Interviewer: We start with a 91-residue minibinder against a family 1 glycosyl transferase from Pseudomonadota, possibly just one domain of it.

Target: MKTVTIKIEAMKDFSADVMSALNAAAAGERSTGDDVISFPSWEVMHKTLSPNRMGILLSMAGFGEMTIRDIAARVGRDIKGVHTDVTALLNNGLLEKGTRGTLFPYDAIHFDFTIRAAA

Starting binder: SQESLAKFRLLVWQIVKGVIELRPSGEDTREIASFIQIVLELVMKDPSESVLQQVISALEKIVKELKKGDVKGALEVIAQNYDKFTRLRNS

Structure prediction before any mutation:
């Protein structure tokens, strides 16, 4: 089972997390955490992972490479609209292109963020 | 742009993932880490679209090499860009 964790992090915290992971790897420590995708804000995350695009990712999770036609059938949408969303997700690096189709290489998405009251 | 910043962040994490999976030597990993630190500092100082696009272009090449399992190729891309980004960070 392979999980990706989605976080909302300011650039400073993102930088600290990245450098911590790389320094641990340089020291020979094993990674025990999930893969991470990090956004600077809720607004950017919501815009990037629209409901339609989120639906595509969830339909693909755990099913290996899928063609645009396979994806469209599973989400019940027209092929043109799905192609547009898949292309955007490929261009942003959230999907991967394989030899026989398009891949979302995770079985689960874990959202790990806190919304805090303003000071 | 915030779209460019989101792409920058994704590419950085893809490099981290590549390092964890490929397990390069400690020296090679530290060289990659040094480069990532430079680009993080540069982007935090100057998130202009010109800087972001130059950094994104270099990171895409590194990610491509790491996905092929080619640590040496990734380090060559780093070597080609190290001085440029160091100077931009320091300017």
């Amino acid at each position: 089972m392979k999980t990706v964790t989605i976080k909302i992090e300011a650039m400073k915290d993102f930088s600290a997390d990245v450098m911590s992971a790389l320094n641990a790897a340089a020291a020979g420590e094993r990674s025990t955490g999930d893969d991470v995708i990090s956004f600077p804000s809720w607004e950017v995350m919501h815009k990037t992972l629209s409901p339609n695009r989120m639906g595509i990712l969830l339909s693909m999770a755990g099913f290996g490479e899928m063609t645009i036609r396979d994806i469209a059938a599973r989400v019940g949408r027209d092929i043109k609209g799905v192609h547009t969303d898949v292309t955007a997700l490929l261009n942003n690096g959230l999907l991967e292109k394989g030899t026989r189709g398009t891949l979302f290489p995770y079985d689960a998405i874990h959202f790990d963020f806190t919304i805090r009251a303003a000071a | 742009s915030q779209e460019s910043l989101a792409k920058f962040r994704l590419l950085v994490w893809q490099i981290v993932k590549g390092v964890i999976e490929l397990r390069p030597s400690g020296e090679d990993t530290r060289e990659i880490a040094s480069f990532i630190q430079i680009v993080l500092e540069l982007v935090m100082k100057d998130p202009s679209e010109s800087v972001l696009q130059q950094v994104i272009s270099a990171l895409e090449k590194i990610v491509k090499e790491l996905k092929k399992g080619d640590v040496k190729g990734a380090l060559e891309v780093i070597a080609q860009n190290y001085d440029k980004f160091t100077r931009l960070r320091n300017s």

How does it sit?

Designer: Two binder helices cover the target's helical patch of F14, V18, M19 and L22. The first also reaches target strand residues, including E9, V36 and S38. Every structure and binding effect here is computed, with nothing measured.

Interviewer: Each round challenges the incumbent, our best design so far. Up, down or flat: what does R23->Q do to predicted binding?

Designer: Flat. Glutamine removes a positive charge near target R30, but that repulsion, from a binder loop, apparently costs little.

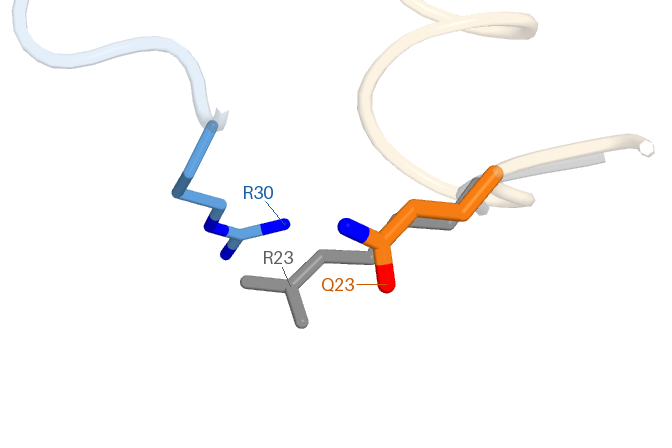
R23->Q beside target R30, with the old side chain gray, the new one orange and target residues blue. Each close-up shows one of several predicted models, with close polar atoms joined by dashes; some don't hold up in repeat predictions, and the text doesn't count them.

Interviewer: How's modelled binding affected by A6->G/V19->A?

Designer: It isn't, really. The binder gives up faint contacts with target F39 and V44, and most of position 19's contact with target L22. Neither seems essential.

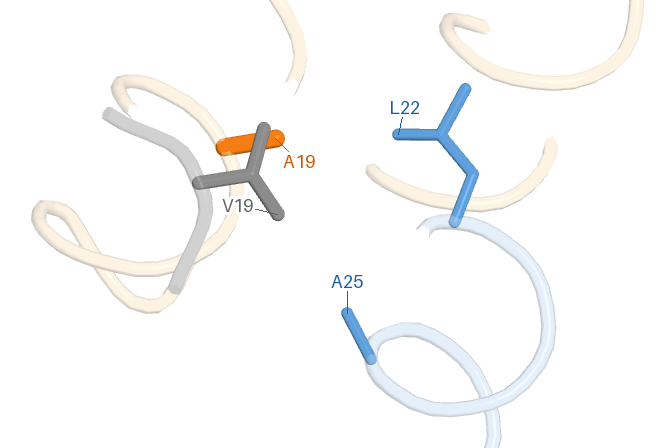
V19->A with target L22 and A25.

Interviewer: Is W13->R predicted to bind more strongly?

Designer: Yes, and it becomes the incumbent. Tryptophan lies against target F14, D17, V18 and V36. Arginine keeps the F14 contact and forms salt bridges with target E9 and D17. Its long stem and positive tip probably suit a hydrophobic spot bordered by acids.

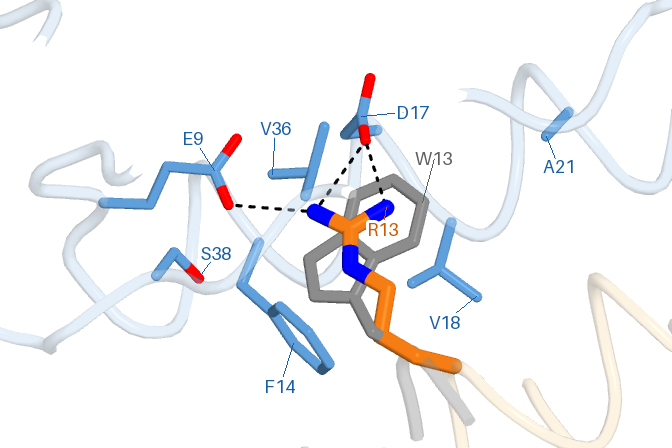
W13->R with target E9, F14, D17, V18 and V36.

Interviewer: Up, down or flat for R13->N?

Designer: Down, in the prediction. Asparagine still meets target F14, but it is short and neutral, and both salt bridges disappear, which likely explains the drop.

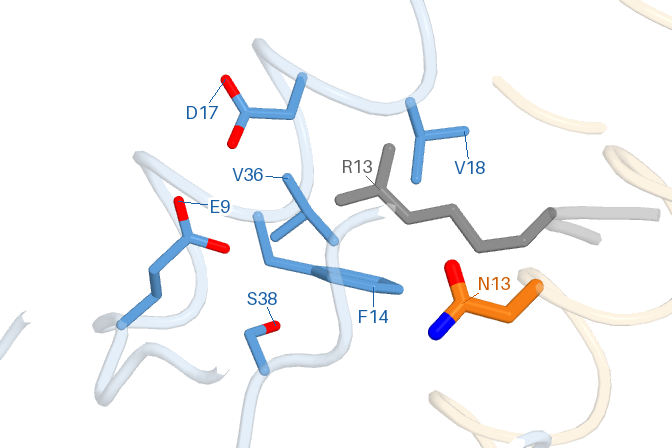
R13->N with target E9, F14 and D17.

Interviewer: How does R9->Y/V12->W affect expected binding?

Designer: Negatively, by a lot. Tyrosine hydrogen-bonds to the backbone of target E9 and M11, and tryptophan touches target F14 and V18 as valine does. However, position 9's hydrogen bond to target S38 goes, as does binder R13's bridge to target D17. The added bulk may disturb the fit, though I can't separate the swaps.

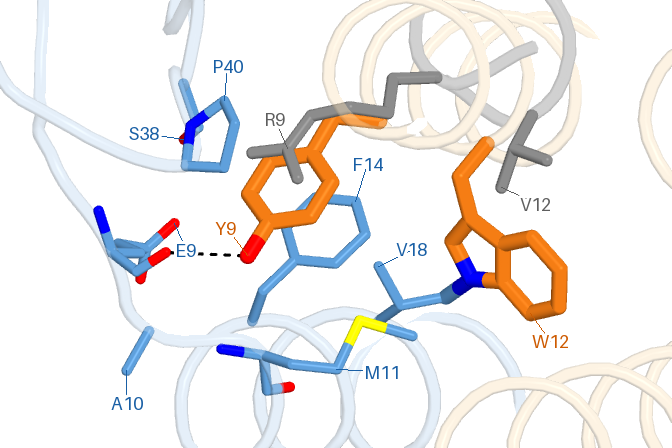
R9->Y/V12->W with target E9, M11, F14, V18 and S38.

Interviewer: Is L10->F/R13->A predicted to bind more strongly?

Designer: No, it appears weaker. Phenylalanine trades target N91 for N92 and keeps G93, while alanine makes no lasting contact. I suspect the missing salt bridges, but this pair alone can't establish that.

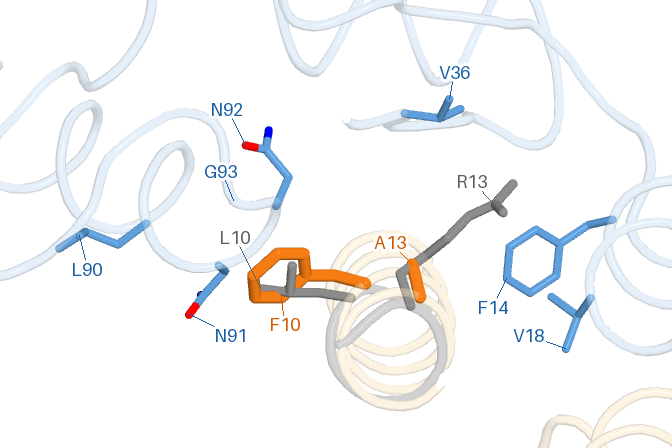
L10->F/R13->A with target F14, N91, N92 and G93.

Interviewer: K7->T/I36->Y: up, down or flat?

Designer: Predicted binding goes sharply down. Threonine loses a glancing contact with target N91, and tyrosine rests on target L22 as isoleucine does. Binder R9 and L10 also lose target M11 and N91, respectively. These modest changes don't explain so large a fall.

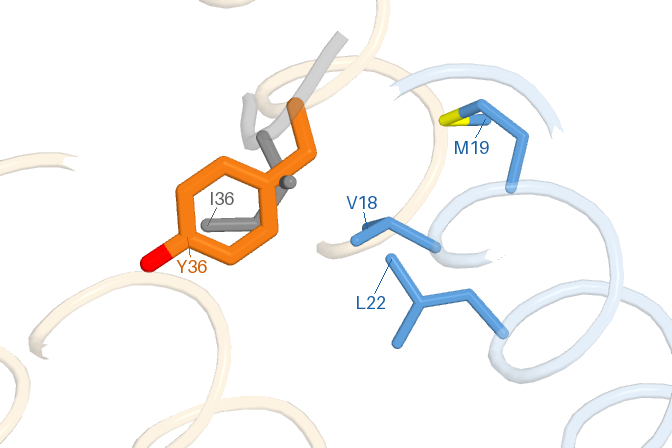
I36->Y with target V18, M19 and L22.

Interviewer: How's computed binding affected by R9->K/R13->L?

Designer: Negatively. Lysine preserves hydrogen bonds to target S38 and the E9 backbone, and leucine settles against target F14, V36 and I37. That hydrophobic contact probably can't replace two salt bridges, although lysine may contribute to the loss.

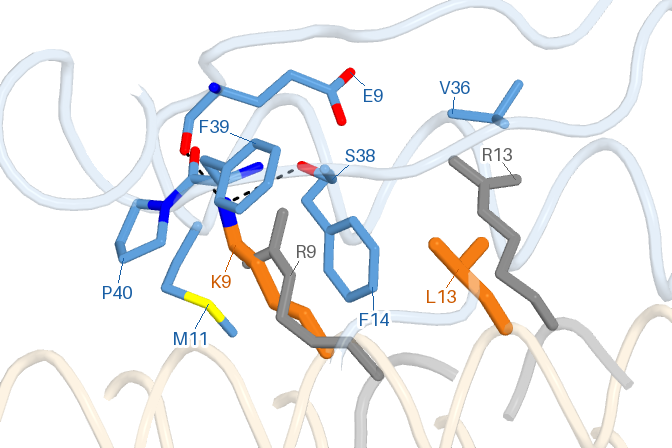
R9->K/R13->L with target E9, F14, V36 and S38.

Interviewer: Is K7->R expected to strengthen binding?

Designer: No, it appears comparable. Both side chains are positive, and both only graze target N91.

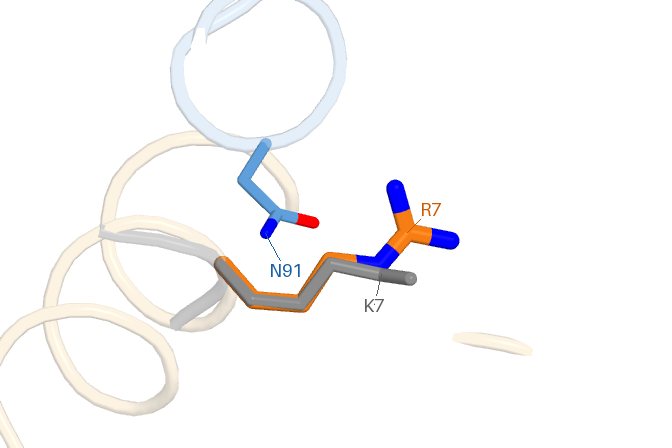
K7->R beside target N91.

Interviewer: Does L10->Y/L40->A send the prediction up, down or flat?

Designer: Flat. Tyrosine shifts from target N91 to N92. Alanine gives up leucine's contacts with target F14, V18 and M19 and scarcely reaches S15, while binder V16 picks up target V18. Either that leucine is dispensable or the changes offset each other.

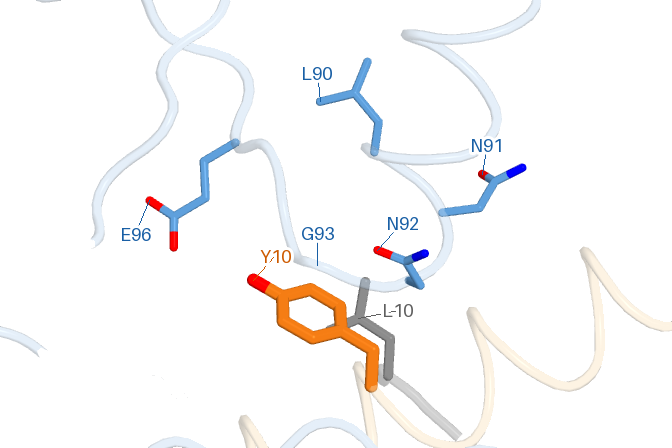
L10->Y with target N91, N92 and G93.

Interviewer: How's predicted binding affected by L10->F alone?

Designer: Hardly at all. The ring again exchanges target N91 for N92. Since this swap is tolerated, the earlier drop with L10->F/R13->A points to the loss of arginine.

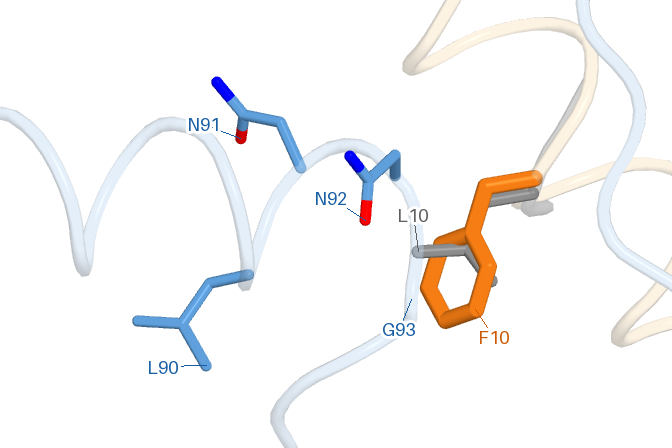
L10->F with target N91, N92 and G93.

Interviewer: Is A6->F/R9->Y predicted to bind more strongly?

Designer: No, it looks similar. Where alanine only brushes the target, phenylalanine reaches target I37, F39, P40, V44, T48 and N92. Tyrosine again bonds to the target backbone but lacks arginine's hydrogen bond to target S38. More contact needn't mean a better design. Tyrosine's acceptability here also casts suspicion on V12->W earlier, unless phenylalanine is compensating.

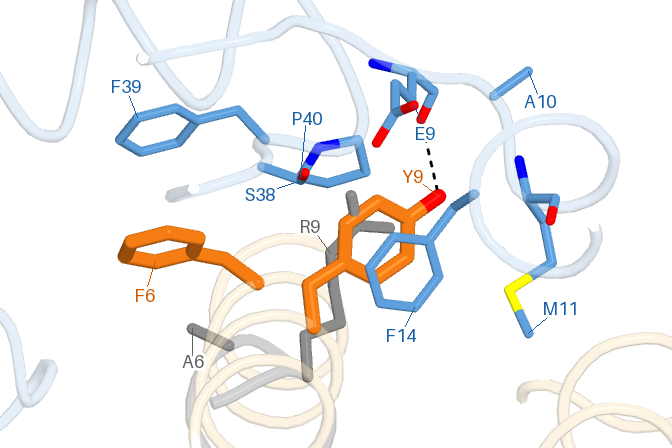
A6->F/R9->Y with target E9, M11, S38, F39 and P40.

Interviewer: Up, down or flat for A33->V?

Designer: Flat, as modelled. Either residue touches target L22, so the extra bulk finds no new partner.

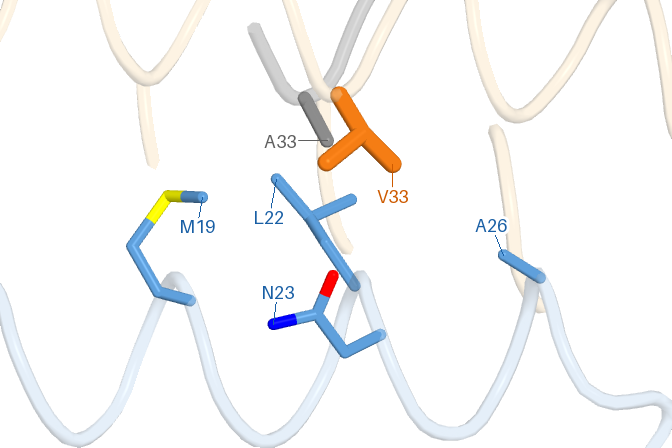
A33->V with target M19, L22 and A26.

Interviewer: How does Q2->F/R9->V affect predicted binding?

Designer: Negatively. Phenylalanine firms up a faint contact with target V44 and adds K47. Valine stays against target M11 and F14 but can't make arginine's hydrogen bonds to target E9 and S38, and misses P40. It may be too short, though neither swap is tested alone.

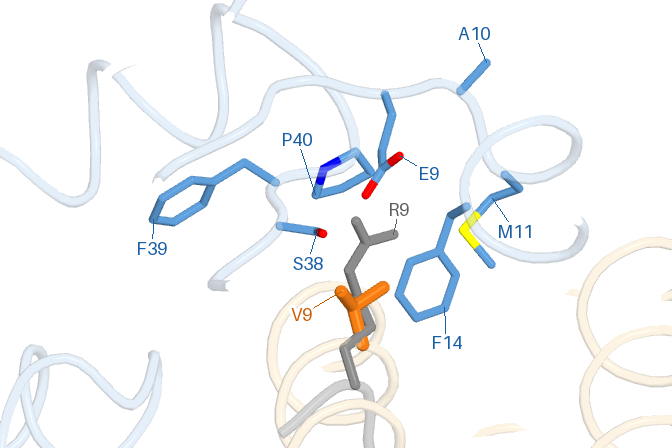
R9->V with target E9, M11, F14, S38 and P40.

Interviewer: Is A33->G expected to bind more tightly?

Designer: No, about equally. Glycine loosens the contact with target L22 and just skims M19. Along with the valine result, that suggests little preference among small residues here.

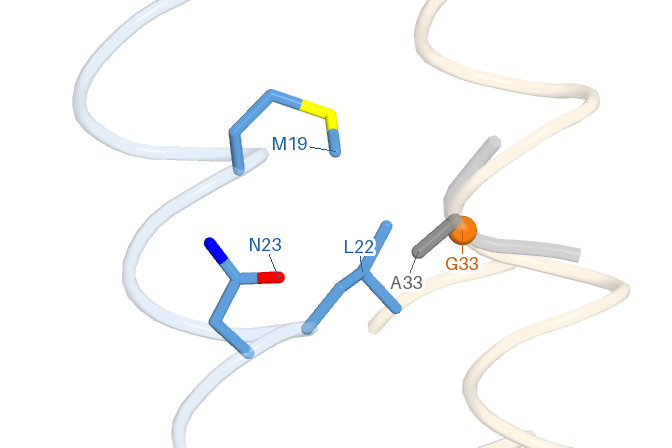
A33->G with target M19, L22 and N23.

Interviewer: I20->V: up, down or flat?

Designer: The prediction is flat. Valine is one carbon smaller but still reaches target S31.

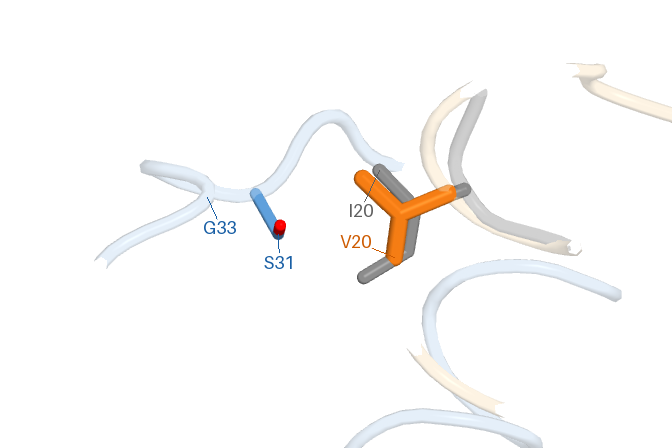
I20->V with target S31 and G33.

Interviewer: How's modelled binding affected by R13->M?

Designer: Negatively. Methionine lies along target F14, I37 and S38 but can't form salt bridges with E9 and D17. Length and flexibility without charge appear insufficient.

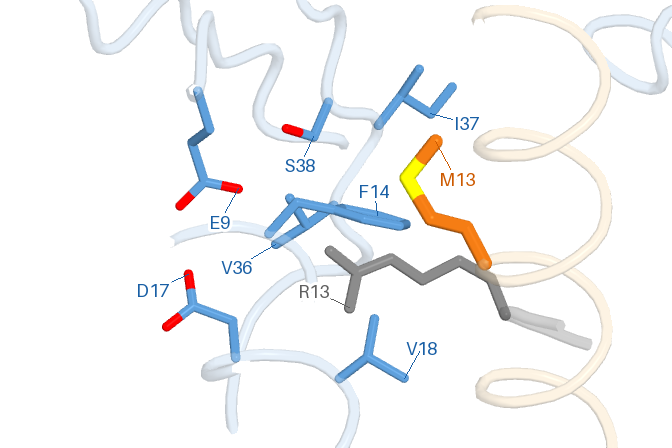
R13->M with target E9, F14, D17, I37 and S38.

Interviewer: Is A6->K/R9->M predicted to bind more strongly?

Designer: Yes, and it takes over as incumbent. Lysine reaches far beyond alanine, lying against target F39, P40 and V44 and hydrogen-bonding to T48 and N92. Methionine gives up arginine's hydrogen bonds but nestles among target M11, F14, S38, F39 and P40. Binder Q2 and L5 gain contacts too, while L10 loses target N91 and G93. The pair plausibly combines hydrophobic coverage with a new polar anchor, but neither swap can take sole credit.

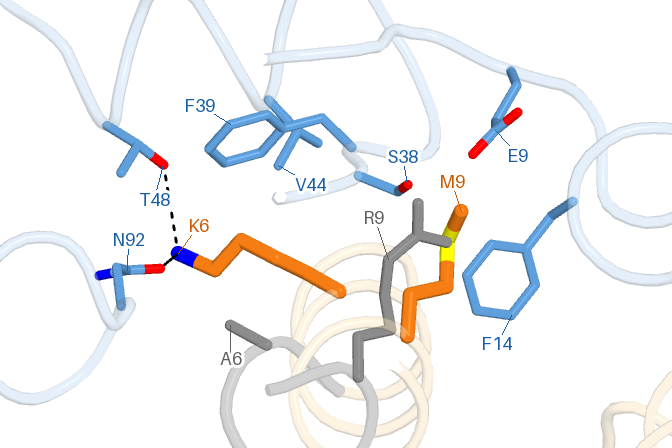
A6->K/R9->M with target F14, S38, F39, V44, T48 and N92.

Interviewer: Which design comes out best overall?

Designer: The one carrying A6->K/R9->M/W13->R. It is predicted to bind far better than the start, and its interface is modelled with confidence.

Final binder: SQESLKKFMLLVRQIVKGVIELRPSGEDTREIASFIQIVLELVMKDPSESVLQQVISALEKIVKELKKGDVKGALEVIAQNYDKFTRLRNS

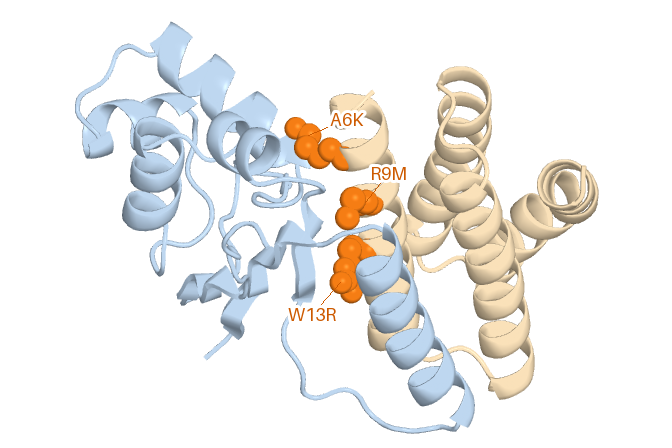
The final complex, with the target pale blue, the binder pale orange and the changed side chains as orange spheres.

Interviewer: So what does this target want from a binder?

Designer: Most clearly, the predictions favor arginine at binder position 13, touching target F14 while pairing with E9 and D17. Tryptophan, asparagine and methionine all fare worse there, as do pairs that put alanine or leucine there. They also favor binder K6 and M9 together: a long side chain whose polar tip reaches target T48 and N92, beside a flexible hydrophobic one covering target M11, F14 and P40.

Binder V12, V16 and I36 supply aliphatic contacts across target F14, V18 and L22. Be wary of large aromatics at 12 and 36, since the two steepest predicted losses include them, each alongside another swap. The changes tried at binder positions 10, 19, 20, 23 and 33 appear to offer little. Above all, avoid giving up the positive charge at 13.